Side-chain changes in a nanobody against a DNA-binding protein

Target, a DNA-binding protein: MNNLMTTKQVADFCGVSVSTVLRWNSVNRRTGQKYRPDFPDPDIKSCPNKWASRKIYKFAGVIEECEAAQI

Starting nanobody, numbered sequentially along the chain: EVQLVESGGGLVQPGGSLRLSCAASGFTLSSYTMSWVRQAPGKGLEWIGRILTSGSTIYNPSLESLVTISRDNSKNTLYLQMNSLRAEDTATYYCARVGPDDQIARILEQLDVWGQGTTVTVSS

The predicted pose of the binder on its target:
Amino acid sequence: MNNLMTTKQVADFCGVSVSTVLRWNSVNRRTGQKYRPDFPDPDIKSCPNKWASRKIYKFAGVIEECEAAQI
Amino acid sequence: EVQLVESGGGLVQPGGSLRLSCAASGFTLSSYTMSWVRQAPGKGLEWIGRILTSGSTIYNPSLESLVTISRDNSKNTLYLQMNSLRAEDTATYYCARVGPDDQIARILEQLDVWGQGTTVTVSS
Repeated sequence: MNNLMTTKQVADFCGVSVSTVLRWNSVNRRTGQKYRPDFPDPDIKSCPNKWASRKIYKFAGVIEECEAAQI
Repeated sequence: EVQLVESGGGLVQPGGSLRLSCAASGFTLSSYTMSWVRQAPGKGLEWIGRILTSGSTIYNPSLESLVTISRDNSKNTLYLQMNSLRAEDTATYYCARVGPDDQIARILEQLDVWGQGTTVTVSS
């Protein structure tokens, strides 16, 4: 039931550029770590990638972790 | 001097509608992304939505059906239209300007200039 977001929709929702979202989702080859470890991985890896909206809401601070708990 | 001043708050009955205004001075409103935020008594800040320089709007999904953000560039004024108001919509409402830092992910942390707030009370 959750909506999905494309890279552009994630950028628009978070208030950042598409380039920033792409960077958050990428891995630093020298360290092996994500550039932004708390940025969620895509739920659908395609062209474009898609993220479950609730994961983006939580990442952007629109909902809190306890509000995201299963109740 | 950069300032935001909200107005239009007051007492409204449940089911009613209200339009808030936010007058900007010291900068051109249409050159910045602008947001509305509210804080209910004893609660944390809740992001309502934003209007981009293009005029496109993005809303908190929990509020999307109840609110409309617009602006009037000739008056350098931002508006928040609220419909079907309920007691839980009682809050202080703030307008705020989104700052230039493209790396801030948390929406409320993006805001660099805030108004003083205007209080809306929804009560029968």

Every structure and outcome here reflects a computer's prediction of the interface rather than a laboratory measurement.

Round 1. Glutamate in place of the binder's Pro100 was predicted to be a wash. Neither residue at this CDR3 position held a steady contact with the target. A hydrogen bond from binder Gln103 to target Thr20 disappeared without evident cost, and the starting design remained the current lead.

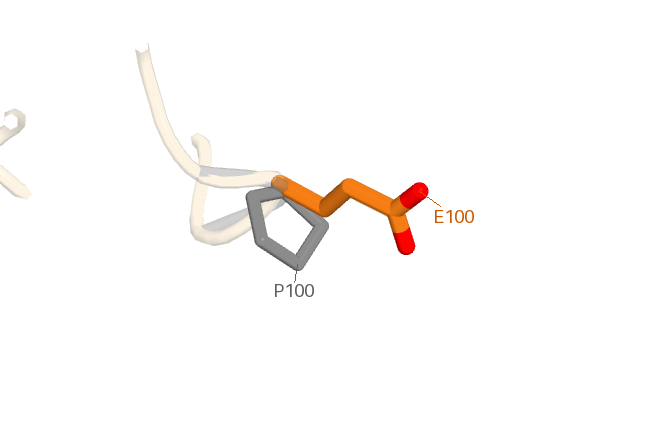
Glutamate in place of Pro100, with the old side chain gray and the new one orange; target residues, blue in close-ups, are too distant to appear. The close-ups each come from a single predicted structure, whose polar contacts are dashed; a bond that most other predictions lack is treated as absent in the text.

Round 2. With glycine in place of Gln103 and proline in place of Arg106, predicted recognition of the target was poorer. In CDR3, Gln103 had hydrogen-bonded to target Thr20 and Arg106 had rested against target Ala60, whereas the variant could not be placed reliably. Glycine loosens a backbone and proline restricts it, so either may have disturbed the loop. Neither was kept.

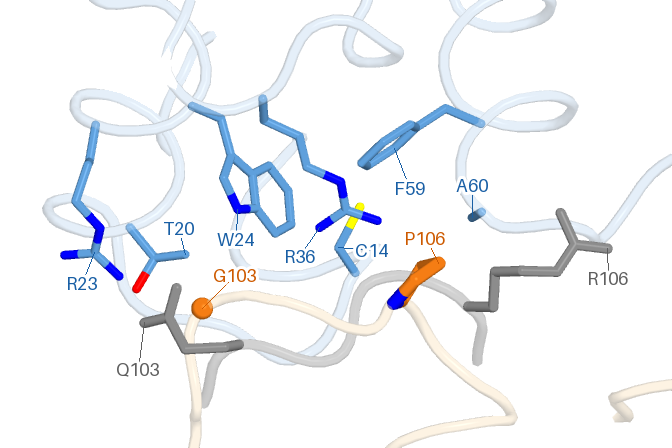
Glycine in place of Gln103 and proline in place of Arg106, with target Thr20, Trp24, Arg36 and Ala60.

Round 3. With valine in place of Ile107, modelled affinity went up. This CDR3 residue kept its backbone hydrogen bond with target Ala60, but traded packing against target Phe13 and Ala60 for Val62. Binder Gln103 exchanged its bond to target Thr20 for bonds to Trp24 and Arg36, and binder Ala105 reached target Cys14. Being one carbon smaller, valine may have let the loop settle more comfortably. The variant became the current lead.

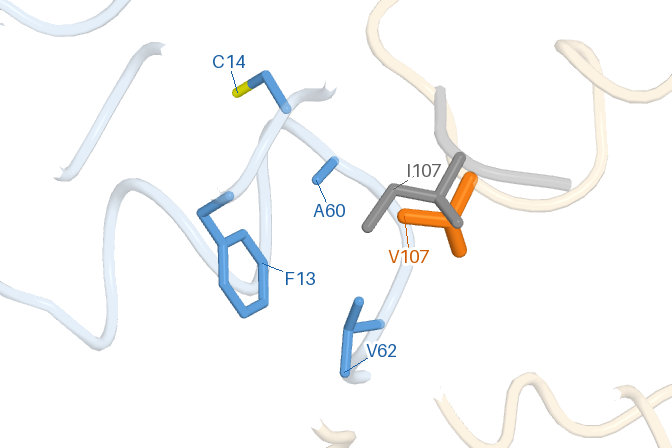
Valine in place of Ile107, with target Phe13, Cys14, Ala60 and Val62.

Round 4. Phenylalanine in place of Ile58 was expected to compromise binding. The ring lay against target Asp12 and Phe13, just as the CDR2 isoleucine had, while binder Arg50 lost its hydrogen bond to the target's Asp12 backbone. The extra bulk seemed to disturb a neighbour without finding new partners, and the change was dropped.

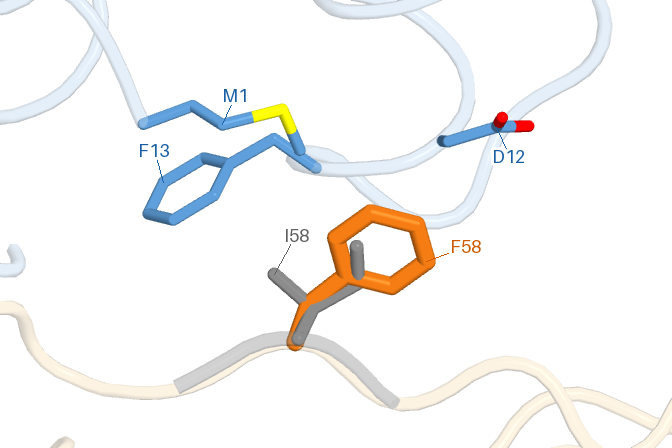
Phenylalanine in place of Ile58, with target Met1, Asp12 and Phe13.

Round 5. Leucine in place of Arg50 was predicted to be a large setback. The CDR2 arginine had hydrogen-bonded to the backbone of target Asp12 and Phe13. A leucine side chain cannot make such bonds, which may be why no dependable binding arrangement emerged. The current lead stood.

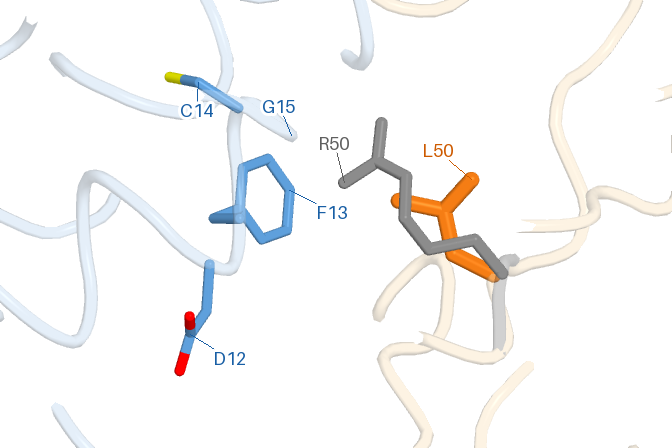
Leucine in place of Arg50, laid onto the earlier pose, with target Asp12 through Gly15.

Round 6. With tyrosine in place of Asp102, phenylalanine in place of Ile104 and leucine in place of Val107, computed recognition was far poorer. In the current lead, Asp102 lay against target Val16 and hydrogen-bonded to Ser17 and Thr20, Ile104 grazed target Cys14 and Val16, and Val107 met target Ala60 and Val62. The variant had no clear placement and was discarded. Lost polar bonds or crowding in CDR3 could have been responsible.

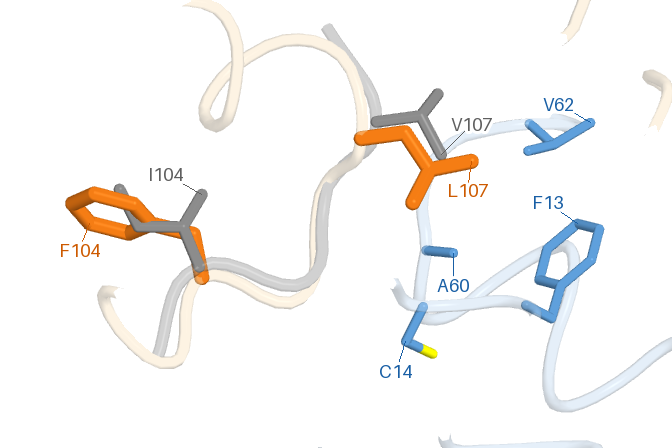
Leucine in place of Val107 and phenylalanine in place of Ile104, with target Phe13, Cys14, Ala60 and Val62.

Round 7. With leucine in place of Arg50, phenylalanine in place of Ile58 and isoleucine in place of Gln110, predicted affinity rose. The binder shifted, giving up the bonds from Arg50 and CDR3's Gln110 to the target backbone at Asp12 through Cys14. Leu50 now pressed on target Phe13, Phe58 spread across target Asn2, Met5, Phe13, Ser53 and Tyr57, and Ile110 only brushed target Cys14. The binder's framework Trp47 gained target Tyr57 and Ile63, and its Thr33 bonded to the target's Asp12 backbone, although its Asp102 let go of target Ser17 and Thr20. Two of these changes had been harmful alone, so the gain probably depended on a combination that allowed a new, more hydrophobic fit. All three entered the current lead.

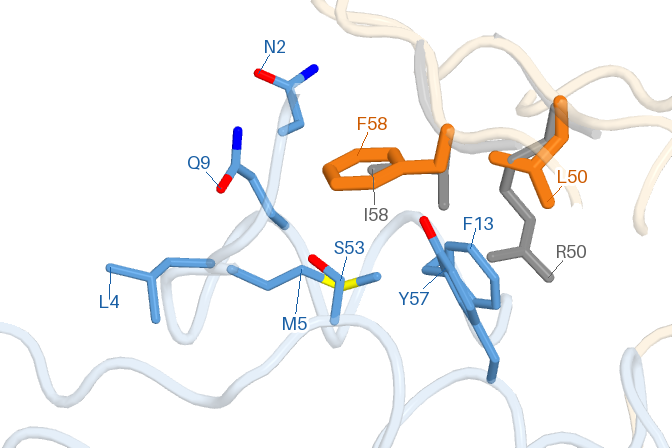
Phenylalanine in place of Ile58 and leucine in place of Arg50, with the old binder laid onto the new pose beside target Asn2, Met5, Phe13 and Tyr57.

Round 8. Arginine in place of Leu50, isoleucine in place of Phe58 and glycine in place of Val98 were expected to weaken binding. The pose moved again, with Arg50 bonding to the target's Phe13 backbone and Ile58 reaching only target Asp12 and Phe13. In CDR3, Gly98 lacked valine's faint contact with target Phe13 and Gly15. Binder Asp102 recovered its bonds to target Ser17, but the recent gains at binder Thr33 and Trp47 vanished. The broader packing appeared to be worth more, and the current lead was retained.

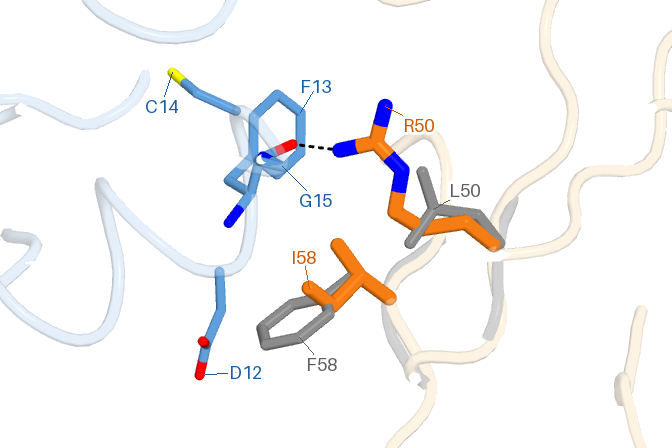
Isoleucine in place of Phe58 and arginine in place of Leu50, with the old binder laid onto the new pose beside target Asp12 through Gly15.

Round 9. Isoleucine in place of Ala105 with tyrosine in place of Arg106 was computed to be a major setback. In CDR3, Ala105 had nestled against target Trp24 and Phe59, while Arg106 had bonded to the target's Phe59 backbone and leaned on Ala60. No convincing complex formed in the prediction, perhaps because isoleucine needed too much room or because the arginine's bond was lost. Both changes were rejected.

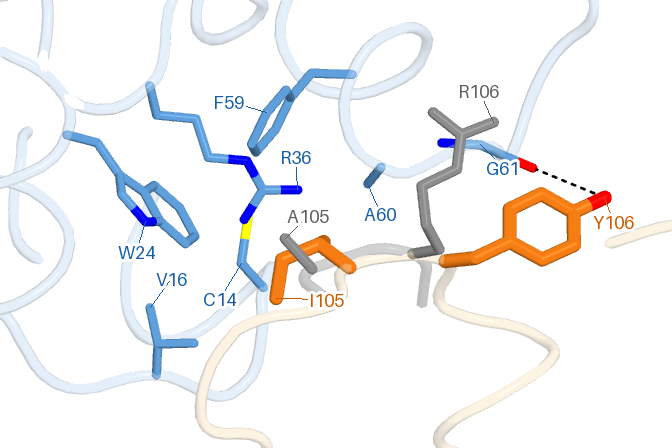
Isoleucine in place of Ala105 and tyrosine in place of Arg106, with target Trp24, Phe59 and Ala60.

Round 10. With glutamine in place of Asp101, predicted recognition was intact. Both residues joined CDR3 to target Gly15 through a backbone-to-backbone hydrogen bond, which uses no side-chain atoms. Binder Ile104 lost its bond to target Arg36, and binder Arg106 its contacts with target Phe59 and Ala60, with no apparent penalty. Asp101 stayed.

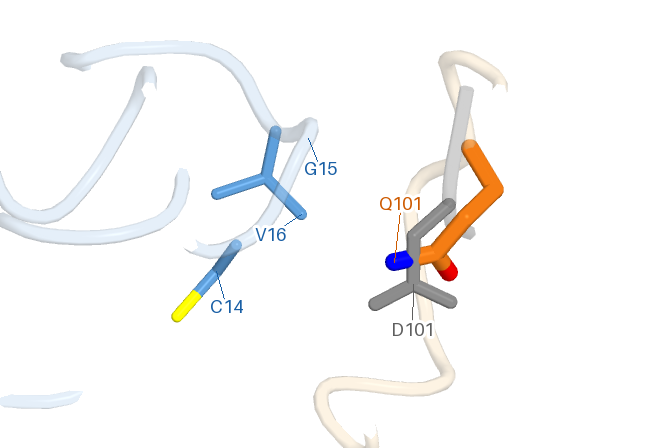
Glutamine in place of Asp101, with target Cys14, Gly15 and Val16.

Round 11. With methionine in place of the binder's Tyr59, modelled affinity held steady. Both side chains merely skimmed target Tyr57, suggesting that this CDR2 position contributed little. The current lead was unchanged.

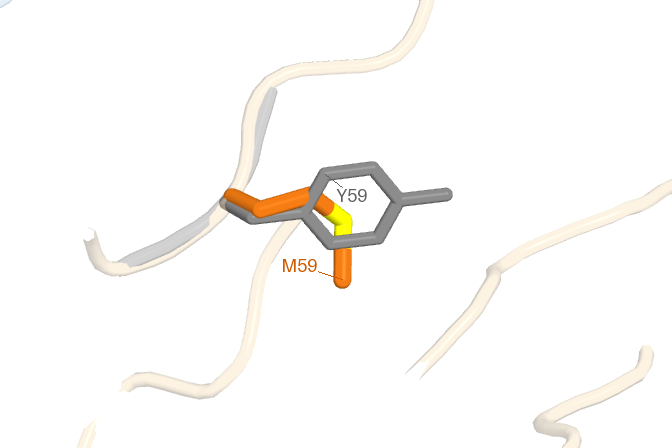
Methionine in place of Tyr59, with no target residue near enough to be drawn.

Round 12. Arginine in place of Leu50 was expected to compromise binding severely. Arginine still lay against target Phe13 and added a bond to its backbone. However, binder Thr33 lost target Asp12 and binder Trp47 lost target Tyr57 and Ile63, and new contacts elsewhere with target Val62 and Thr20 did not appear to compensate. Set beside round 5, this showed that the preference at position 50 depended on its surroundings. Leucine was kept.

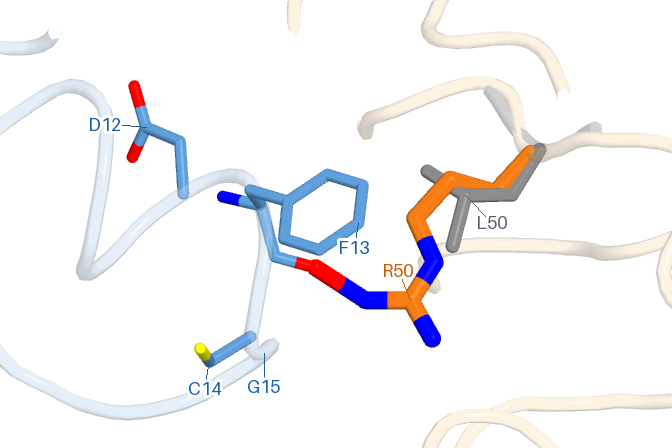
Arginine in place of Leu50, with the old binder laid onto the new pose beside target Asp12 through Gly15.

Round 13. Tryptophan in place of Tyr59, lysine in place of Gly99 and valine in place of Pro100 were predicted to make little difference. Trp59 reached target Asn2 and binder Ala105 picked up target Cys14, while CDR3 positions 99 and 100 still only grazed target Gly15. These peripheral sites seemed tolerant of quite different side chains, but none of the changes was carried forward.

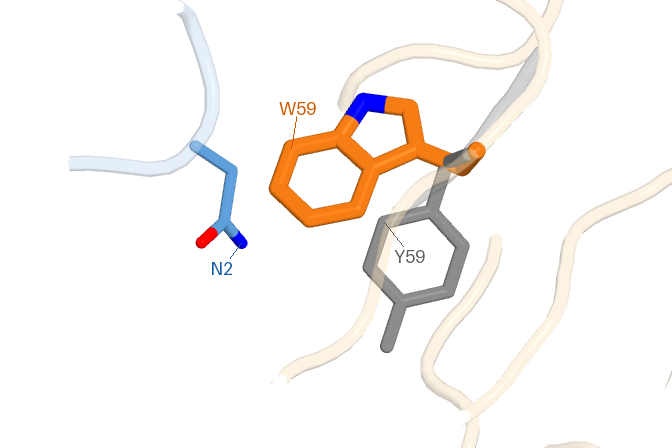
Tryptophan in place of Tyr59, with target Asn2.

Round 14. With arginine in place of Pro100 and glutamate in place of Asp102, computed recognition was better. Arg100 made only glancing contact with target Gly15 and Val16. Asp102 had no steady partner in the current lead, but Glu102 lay against target Val16 and hydrogen-bonded to Thr20 and to both the backbone and side chain of Ser17. Its extra methylene plausibly bridged a gap opened in round 7, though it was never tested alone. Binder Arg106 and Val107 lost packing against target Ala60, yet the pair of changes joined the current lead.

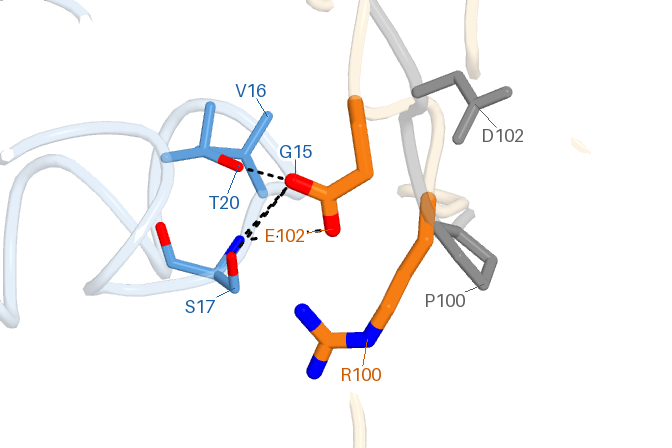
Glutamate in place of Asp102 and arginine in place of Pro100, with target Gly15, Val16, Ser17 and Thr20.

Round 15. With lysine in place of Thr33, leucine in place of Glu109 and histidine in place of Ile110, predicted affinity fell sharply. Thr33 in CDR1 had bonded to the target's Asp12 backbone, Glu109 had lacked a steady partner, and Ile110 had brushed target Cys14 and Gly15. The variant could not be positioned with confidence and was dropped. A long lysine may have fitted poorly, but no single change could be blamed.

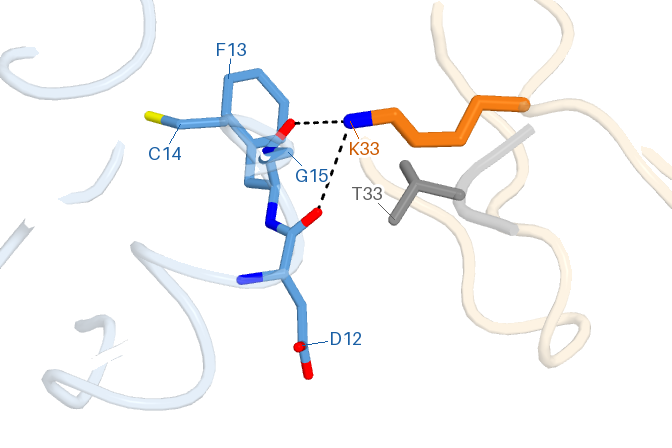
Lysine in place of Thr33, with target Asp12 through Gly15.

Round 16. Valine in place of Phe58 and aspartate in place of Arg100 were expected to impair binding greatly. No reliable complex emerged, and neither was kept. Valine probably could not cover target Asn2, Met5, Phe13 and Tyr57 as the ring had. Position 100 made only light contact and had tolerated an acid in round 1, making it the less likely cause.

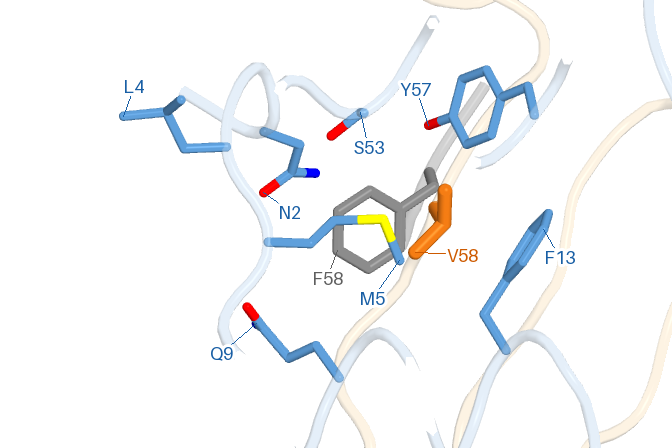
Valine in place of Phe58, with target Asn2, Met5, Phe13 and Tyr57.

Round 17. Tyrosine in place of Glu109 was predicted to be a severe setback. This CDR3 glutamate had no steady contact with the target, yet replacing it left the binder's placement uncertain. The contacts did not explain the result, and Glu109 stayed.

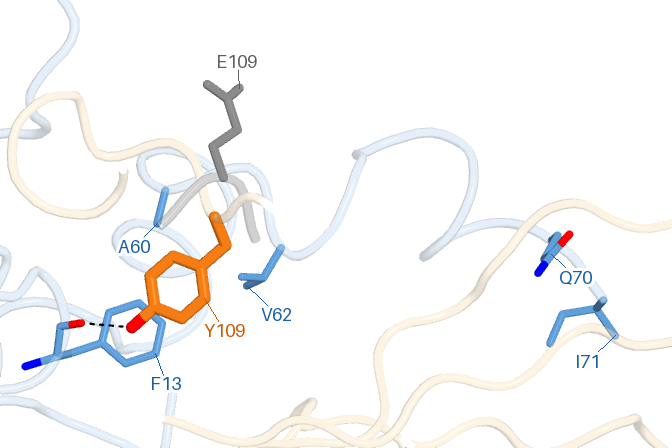
Tyrosine in place of Glu109, with target Phe13, Ala60, Val62, Gln70 and Ile71.

Round 18. With leucine in place of Phe58, histidine in place of Glu102 and valine in place of Leu108, modelled recognition was much poorer. The changes removed both the ring lying against target Phe13 and Tyr57 and the carboxylate facing target Ser17 and Thr20. Leu108 in CDR3 had only skimmed target Ala60 through Val62. Either of the first two losses could explain why no trustworthy pose was found, and the current lead stood.

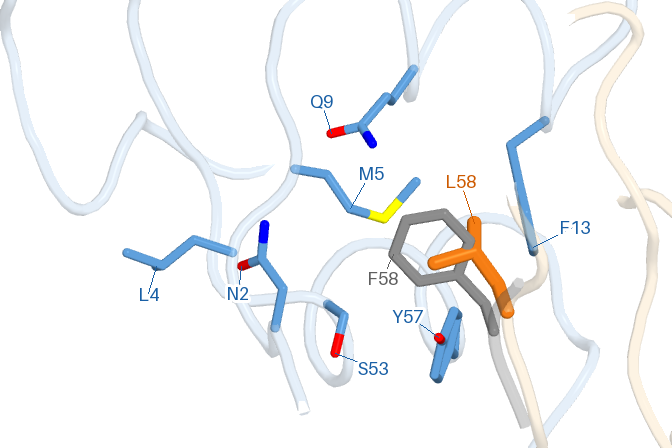
Leucine in place of Phe58, with target Asn2, Met5, Phe13 and Tyr57.

The best design overall came from round 14 and carried Leu50, Phe58, Arg100, Glu102, Val107 and Ile110. It was predicted to bind far better than the start, with moderate confidence in its interface.

Final nanobody: EVQLVESGGGLVQPGGSLRLSCAASGFTLSSYTMSWVRQAPGKGLEWIGLILTSGSTFYNPSLESLVTISRDNSKNTLYLQMNSLRAEDTATYYCARVGRDEQIARVLEILDVWGQGTTVTVSS

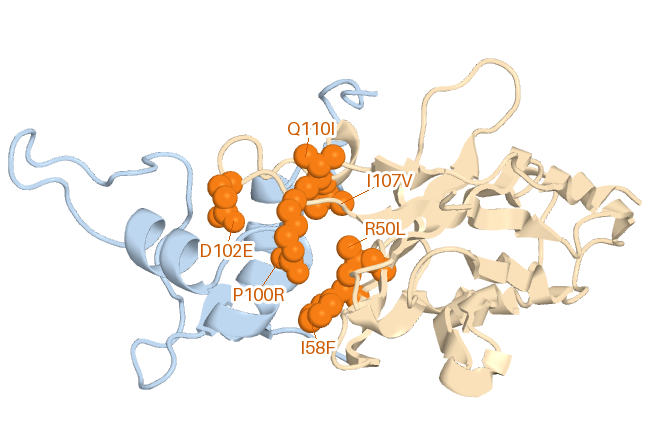
The final complex, with the target pale blue, the binder pale orange and side chains that differ from the start as orange spheres.

The predictions favored a binder that covered the target's hydrophobic surface around Phe13, Tyr57 and Val62, using framework Trp47, an aliphatic leucine at 50, an aromatic ring at 58 and a compact valine at 107. Leu50 and Phe58 helped when introduced together with Ile110, although each had hurt alone. The favored design also offered a long acidic side chain at 102 to target Ser17 and Thr20, and a small one at 105 to target Trp24 and Phe59. Hydrogen bonds tied binder Thr33 to target Asp12, and the CDR3 backbone to target Gly15, Arg36 and Ala60.

Binder positions 59 and 99 through 101 appeared comparatively tolerant. The predictions argued against tyrosine at 109 and against restoring arginine at 50 once the hydrophobic fit was in place. Less directly, since these changes came in groups, they also discouraged removing the ring at 58, putting aromatic residues at 102, and adding bulk, glycine or proline across 103 through 106.